The surface this nanobody covered was a stretch of β-strands and adjoining loops, mixing hydrophobic and charged side chains, on a thioesterase domain-containing protein from Bdellovibrionota.

The target: MSVAQPVNPFLAQMGIKLLKWEEGYAEFEMPIQTWHMNRQGALQGGVVSTLVDAACGYAGFYAPPGQPEVHGVTITLNVNFVSSTNSGVLKAVAKKIGGGRKIFFSEAQVFTETGVLIASGQGSFKYRTK

The starting nanobody: QVQLVETGGGLVQPGGSLRLSCTASGFTVSGRVATWYRQAPGKQRELVAVILSDGDKTNYTDSVRGRFTISRDNTKNMVYLQMNSLKPEDTAVYYCNVFSKGSWGQGTQVTVSS

Folding the sequences together gives this model.
């Protein structure tokens, strides 16, 4: 069923929605809209990169229900743009692949709803203290 | 304690078949996106097959479509790649990745000799 959507105006405006969120794992979807396209009618790279960043970050910033939110920042993000599409729904899946007390690493892949690989990426992230 | 282990590789003649297995420990494969990638010597890793999290929809790279089948067995906590009509171009190390927790496995070698 649906998960509570985090308060993030940028993701909300992009149409990026959290589907699953567990320790070390995040899954997002984004319905493709015409304003997501570049001048050639292909997905703008920055749109895809935003989805990769969100998925990778959430995979490591997980807070169990009833626990304080975990916040942080992206340090590095690397995205390989494998193919493109101009319609349908993107699905991004990410998992935390390592890290320590202050920094973690995640990887993500972005597929169309029919399983075509759009992009793959990885990033490093820093936890913030409160 | 989270682990993915690929098995089932080997040496086969063109036209032959192999079934690769990916065993997950420490997490379940049910409801997760799972992929098979392959990497030939001197080449980048490429996606071969995916099974998506909802409805178990599958897709394949064009070069294997119609010959390879990805599937999962939730009872045994395994992901499979059935490879039929193998060609020399399929020679590679095959890696399973399941989107839950943990790192990639070590892979399993498939060699198709002409």
């Amino acid at each position: 069923m649906s998960v509570a959507q985090p308060v993030n105006p940028f993701l909300a405006q992009m149409g990026i929605k959290l589907l699953k969120w567990e320790e070390g794992y995040a899954e997002f979807e984004m319905p493709i809209q015409t304003w997501h396209m570049n001048r050639q009618g292909a997905l703008q790279g920055g749109v895809v990169s935003t989805l990769v960043d969100a998925a990778c970050g959430y995979a490591g910033f997980y807070a169990p229900p009833g626990q304080p939110e975990v916040h942080g920042v992206t340090i590095t993000l690397n995205v390989n743009f494998v193919s493109s599409t101009n319609s349908g729904v993107l699905k991004a899946v990410a998992k935390k692949i390592g890290g320590g007390r202050k920094i973690f690493f995640s990887e993500a892949q972005v597929f169309t709803e029919t399983g075509v690989l759009i992009a793959s990426g990885q990033g490093s992230f820093k936890y913030r203290t409160k | 304690q989270v682990q993915l282990v690929e098995t089932g590789g080997g040496l086969v003649q063109p036209g032959g078949s192999l079934r690769l297995s990916c065993t997950a420990s420490g997490f379940t494969v049910s409801g997760r996106v799972a992929t098979w990638y392959r990497q030939a010597p001197g080449k980048q890793r490429e996606l071969v097959a995916v099974i998506l999290s909802d409805g178990d929809k599958t897709n394949y790279t064009d070069s294997v479509r119609g010959r390879f089948t990805i599937s999962r067995d939730n009872t045994k906590n395994m992901v499979y790649l059935q490879m039929n009509s193998l060609k020399p171009e399929d020679t590679a190390v095959y890696y399973c990745n399941v989107f839950s927790k943990g790192s990639w496995g070590q892979g399993t070698q498939v060699t198709v000799s002409s």

Every structure and binding change here was computed rather than measured in the lab. Numbering runs sequentially along each chain, not by an antibody scheme.

At the start, the binder's CDR1 met target K20, E22 and Y25, CDR2 covered target F111 and the following loop, and CDR3 lay across target V93 to K95.

## Design 1: positions 58 and 99

Substituting T to D at position 58 and F to L at position 99 likely disfavored complex formation, and strongly. In CDR2, T58 had only grazed target T114, whereas F99 in CDR3 had rested against target Y25, V93, A94 and Q109. The variant could not be placed reliably, perhaps because leucine covers less surface than an aromatic ring. The start remained the reference, our best design so far.

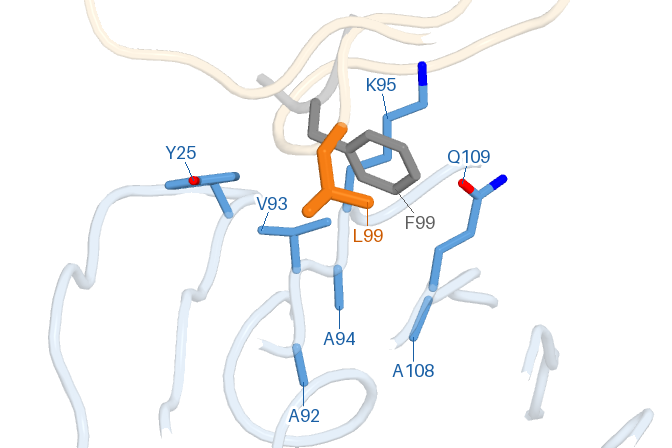
F to L at position 99, overlaid on the reference pose near target Y25, V93 and Q109, with the old side chain gray, the new orange and target residues blue. Throughout, dashed lines are the polar contacts of just the one model drawn; the text goes by what most predictions agree on, which may be fewer bonds.

## Design 2: positions 56 and 103

For D to G at position 56 and S to P at position 103, the prediction was weaker binding than the reference. Position 56 in CDR2 made no lasting contact either way. In CDR3, S103 had brushed target K95 and I97, and proline brushed only K95. These contacts did not explain the decline, and the pair was dropped.

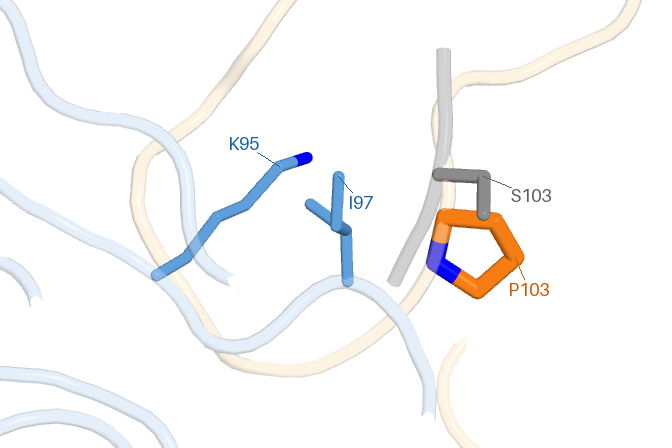
S to P at position 103, beside target K95 and I97.

## Design 3: positions 32 and 100

Given R to K at position 32 and S to L at position 100, the binder was expected to bind far worse. R32 in CDR1 had formed a salt bridge with target E22 and leaned on Y25, while S100 in CDR3 had skimmed the surface. No dependable pose emerged. Lysine kept the charge but may have lacked arginine's reach, or leucine may have crowded the loop. The reference stood.

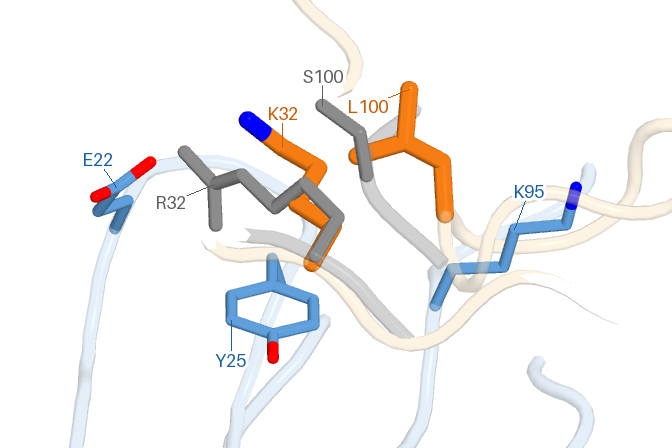
R to K at position 32 and S to L at position 100, overlaid on the reference pose near target E22, Y25 and K95.

## Design 4: positions 55 and 103

The computed result for G to D at position 55 and S to P at position 103 was improved binding. Unlike glycine, D55 in CDR2 just reached target E113, and the proline again brushed target K95. Elsewhere, binder V33 gained packing against target F111, but binder D54 approached the like-charged target E27, and binder N59 lost its hydrogen bond to target T114.

These mixed changes offered no clear explanation. Since design 2 shared the proline, the difference between them presumably lay in CDR2. Both substitutions entered the new reference.

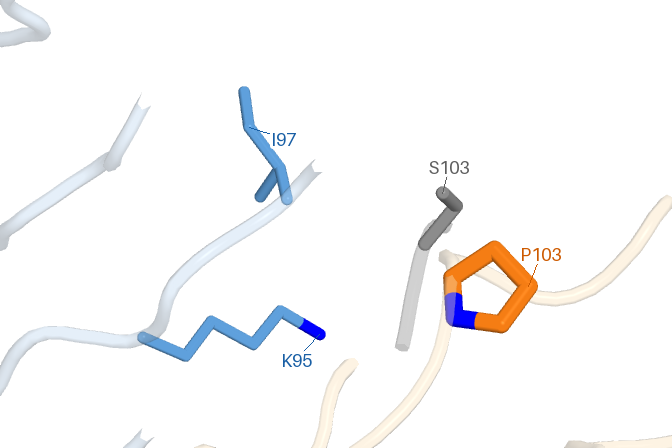
S to P at position 103, with target K95 and I97.

## Design 5: positions 31 and 54

Following G to M at position 31 and D to F at position 54, predicted affinity decreased sharply. In the reference, both positions engaged target K20, G31 through a backbone hydrogen bond and D54 through a salt bridge. The variant had no trustworthy placement, possibly because phenylalanine cannot pair with lysine as a carboxylate does. Neither substitution was kept.

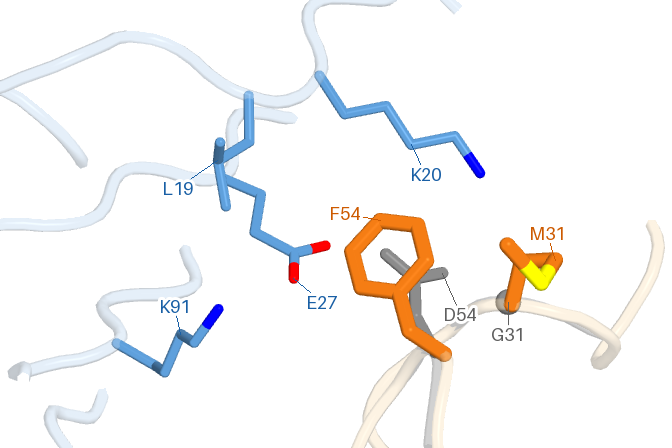
G to M at position 31 and D to F at position 54, near target K20, E27 and K91.

## Design 6: positions 53 and 59

Changing S to D at position 53 and N to Y at position 59 likely made complex formation much less favorable. In CDR2, S53 had hydrogen-bonded to target E27 and K91, and N59 to the backbone of target G115. The new contacts were uncertain, but aspartate may have repelled target E27, and tyrosine may have been too bulky against the loop. The reference stayed.

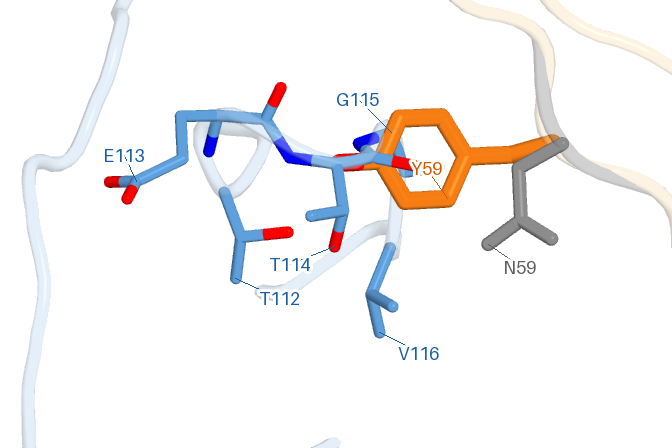
N to Y at position 59, overlaid on the reference pose along target T112 to V116.

## Design 7: positions 32 and 100

With R to V at position 32 and S to W at position 100, predicted binding was greatly weakened relative to the reference. No convincing complex appeared. Valine could not reproduce arginine's salt bridge to target E22, and tryptophan may not have fitted where serine lightly met target G24, Y25 and K95. Both were discarded.

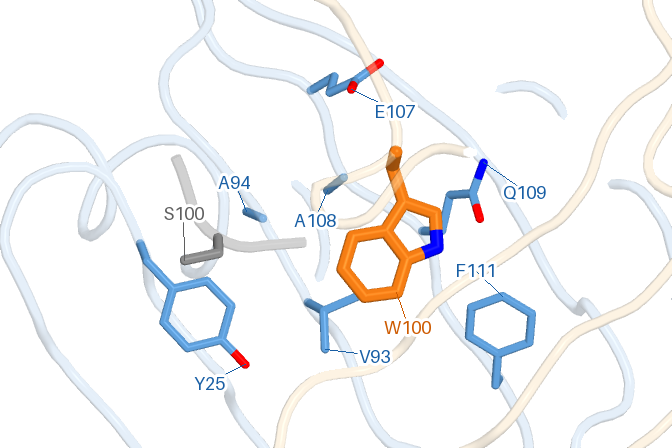
S to W at position 100, overlaid on the reference pose near target Y25, V93 and Q109.

## Design 8: positions 50 and 100

Given V to L at position 50 and S to T at position 100, the nanobody was predicted to bind much worse. V50 in CDR2 had sat against target F111 and G115, while binder S100 made only glancing contact. Each side chain grew by just one carbon, yet the pose became unreliable, suggesting tight shape requirements at one or both sites. The reference was retained.

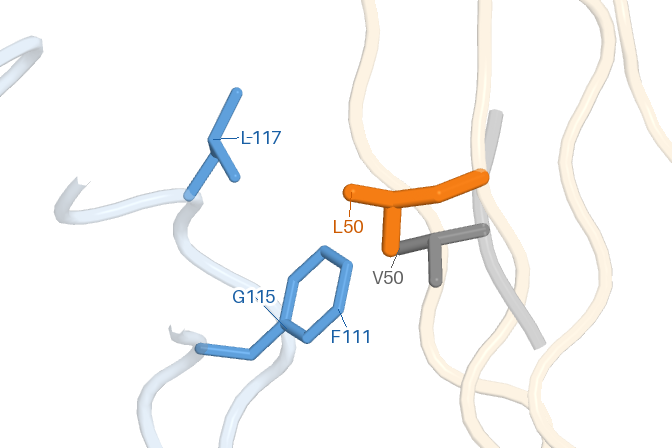
V to L at position 50, facing target F111, G115 and L117.

## Design 9: positions 53 and 99

The modelled outcome of S to P at position 53 and F to V at position 99 was severely impaired binding. Proline removed the hydroxyl beside target E27 and K91, and valine removed the ring against target Y25 and V93. Either loss could have explained why no settled pose was found, and neither substitution went forward.

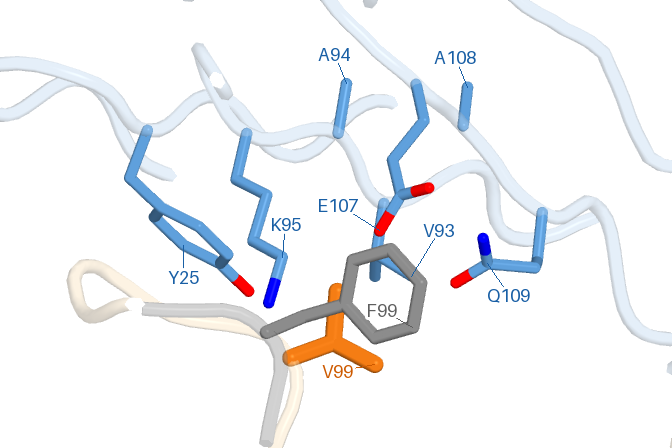
F to V at position 99, among target Y25, V93, A94 and Q109.

## Design 10: positions 55 and 99

After D to E at position 55 and F to M at position 99, computed affinity fell steeply. Binder D55 had hardly reached target E113, so suspicion fell more on trading the well-packed ring of binder F99 for a flexible chain. With two substitutions and no reliable pose, that remained an inference. The reference held.

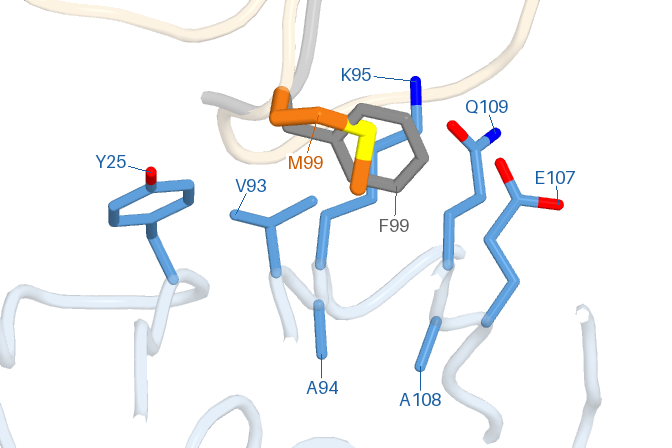
F to M at position 99, near target Y25, V93, A94 and Q109.

## Design 11: positions 99 and 101

Substituting F to W at position 99 and K to P at position 101 likely favored complex formation. Tryptophan kept phenylalanine's partners, extended onto target K95, E107 and A108, and added a backbone hydrogen bond with target Y25. Where binder K101 had grazed target E23 and K95, proline nestled against target E22 and Y25. Binder S100 gained a backbone hydrogen bond to target K95, although binder R32 and V33 lost some packing.

The broader ring plausibly covered the strands more fully while proline stiffened CDR3, but their contributions were not separated. This became the reference.

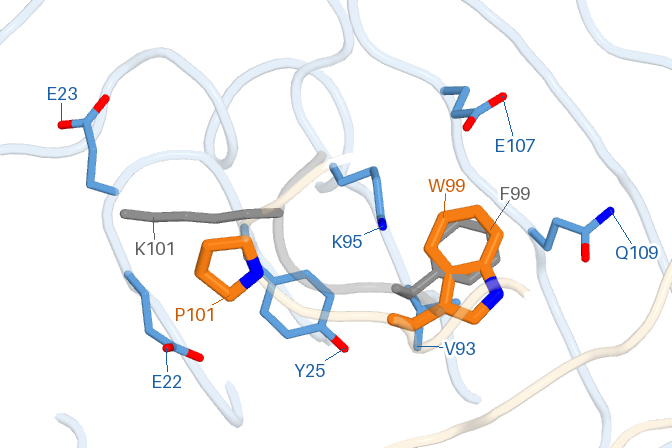
F to W at position 99 and K to P at position 101, with target E22, Y25, V93 and K95.

## Design 12: positions 32 and 50

For R to H at position 32 and V to M at position 50, the prediction was far weaker binding. No credible arrangement replaced the old one. Histidine, shorter and mostly neutral, was probably a poor partner for target E22, and methionine may have overfilled valine's place against target F111 and G115. The pair was set aside.

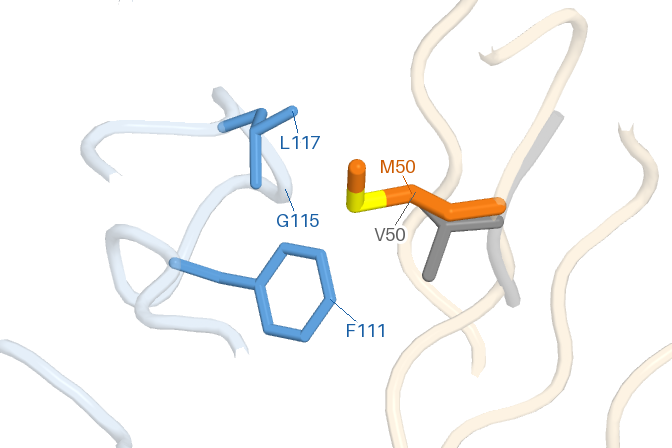
V to M at position 50, beside target F111, G115 and L117.

## Design 13: positions 59 and 103

Given N to S at position 59 and P to A at position 103, the binder was expected to hold the target far less well. Its placement became uncertain. Serine may have been too short to keep asparagine's hydrogen bond to target G115. Binder P103 had scarcely touched target K95, so any cost there probably involved loop shape. The reference was unchanged.

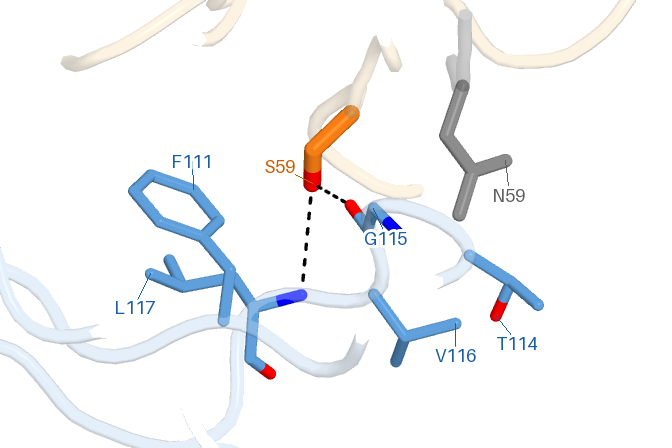
N to S at position 59, near target T114, G115 and V116.

## Design 14: positions 52 and 97

The computed result for L to M at position 52 and N to Q at position 97 was improved binding. In CDR2, methionine kept leucine's packing against target F111 and G115 and exchanged E113 for K91. In CDR3, glutamine preserved the hydrogen bond to target K95 and also lay against it. Binder V33 and K57 gained packing with target F111 and T114, respectively, while binder V98 lost its backbone hydrogen bond to target K95. Extra reach at either substituted position may have helped, and both substitutions joined the reference.

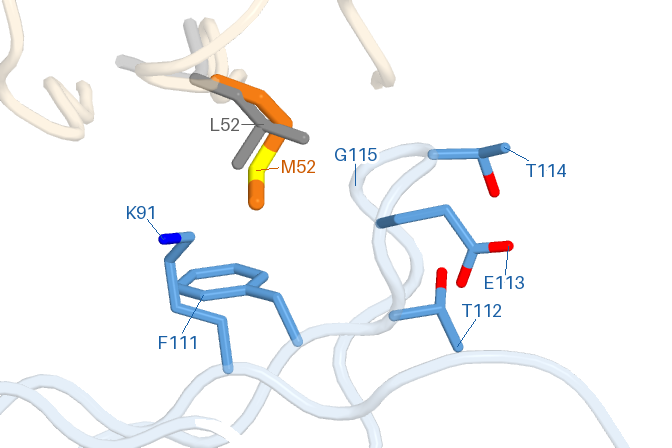
L to M at position 52, with target K91, F111, E113 and G115.

## Design 15: positions 31 and 53

Following G to K at position 31 and S to G at position 53, predicted affinity was roughly maintained. Lysine kept the backbone hydrogen bond to target K20, which evidently did not require glycine. Binder S53 by now only brushed target E27 and K91, so glycine's lack of contact apparently cost little. The reference stayed in place.

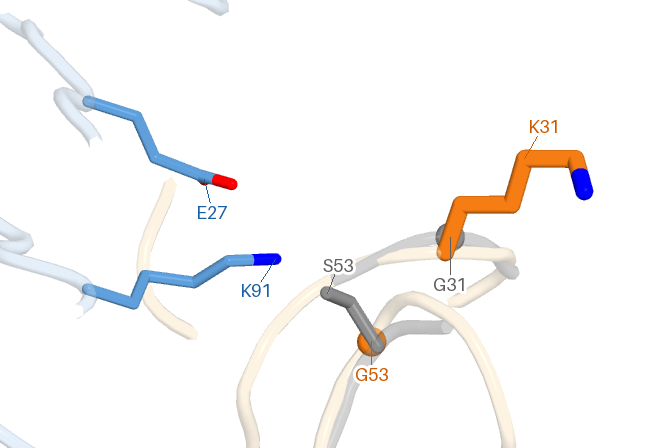
G to K at position 31 and S to G at position 53, with target E27 and K91.

## The resulting nanobody

Design 14 was the best overall, with a confidently modelled interface and far better predicted binding than the start. It carried the new residues M52, D55, Q97, W99, P101 and P103.

Its sequence: QVQLVETGGGLVQPGGSLRLSCTASGFTVSGRVATWYRQAPGKQRELVAVIMSDDDKTNYTDSVRGRFTISRDNTKNMVYLQMNSLKPEDTAVYYCQVWSPGPWGQGTQVTVSS

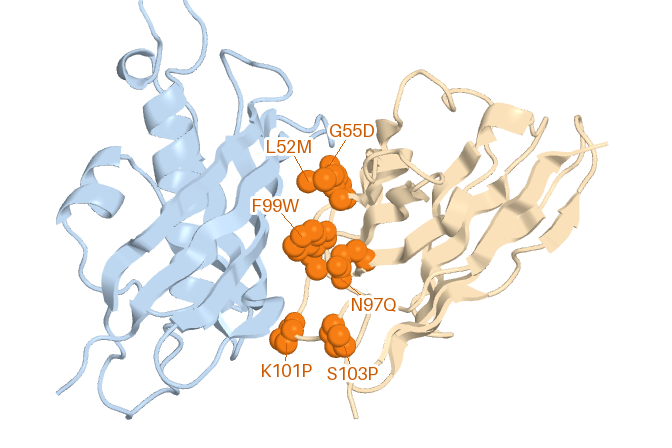
The whole final complex, target pale blue and binder pale orange, with side chains that differ from the start as orange spheres.

So what did this target want? The predictions favored a large aromatic at binder position 99, spread over target Y25 and V93, with proline at binder position 101 and hydrogen bonds from CDR3 converging on target K95. Over target F111 and G115, they favored a compact valine at binder position 50, a longer hydrophobic chain at 52 and asparagine at 59. Binder R32 and D54 complemented the charges of target E22 and K91, while framework Y37, L47 and W104 met target Q109, L117 and E107.

The predictions disfavored designs that removed the binder's ring at 99, replaced its R32, D54 or N59, enlarged its V50 or S100, or put aspartate or proline at 53. Because substitutions always came in pairs, each of these preferences remained an inference.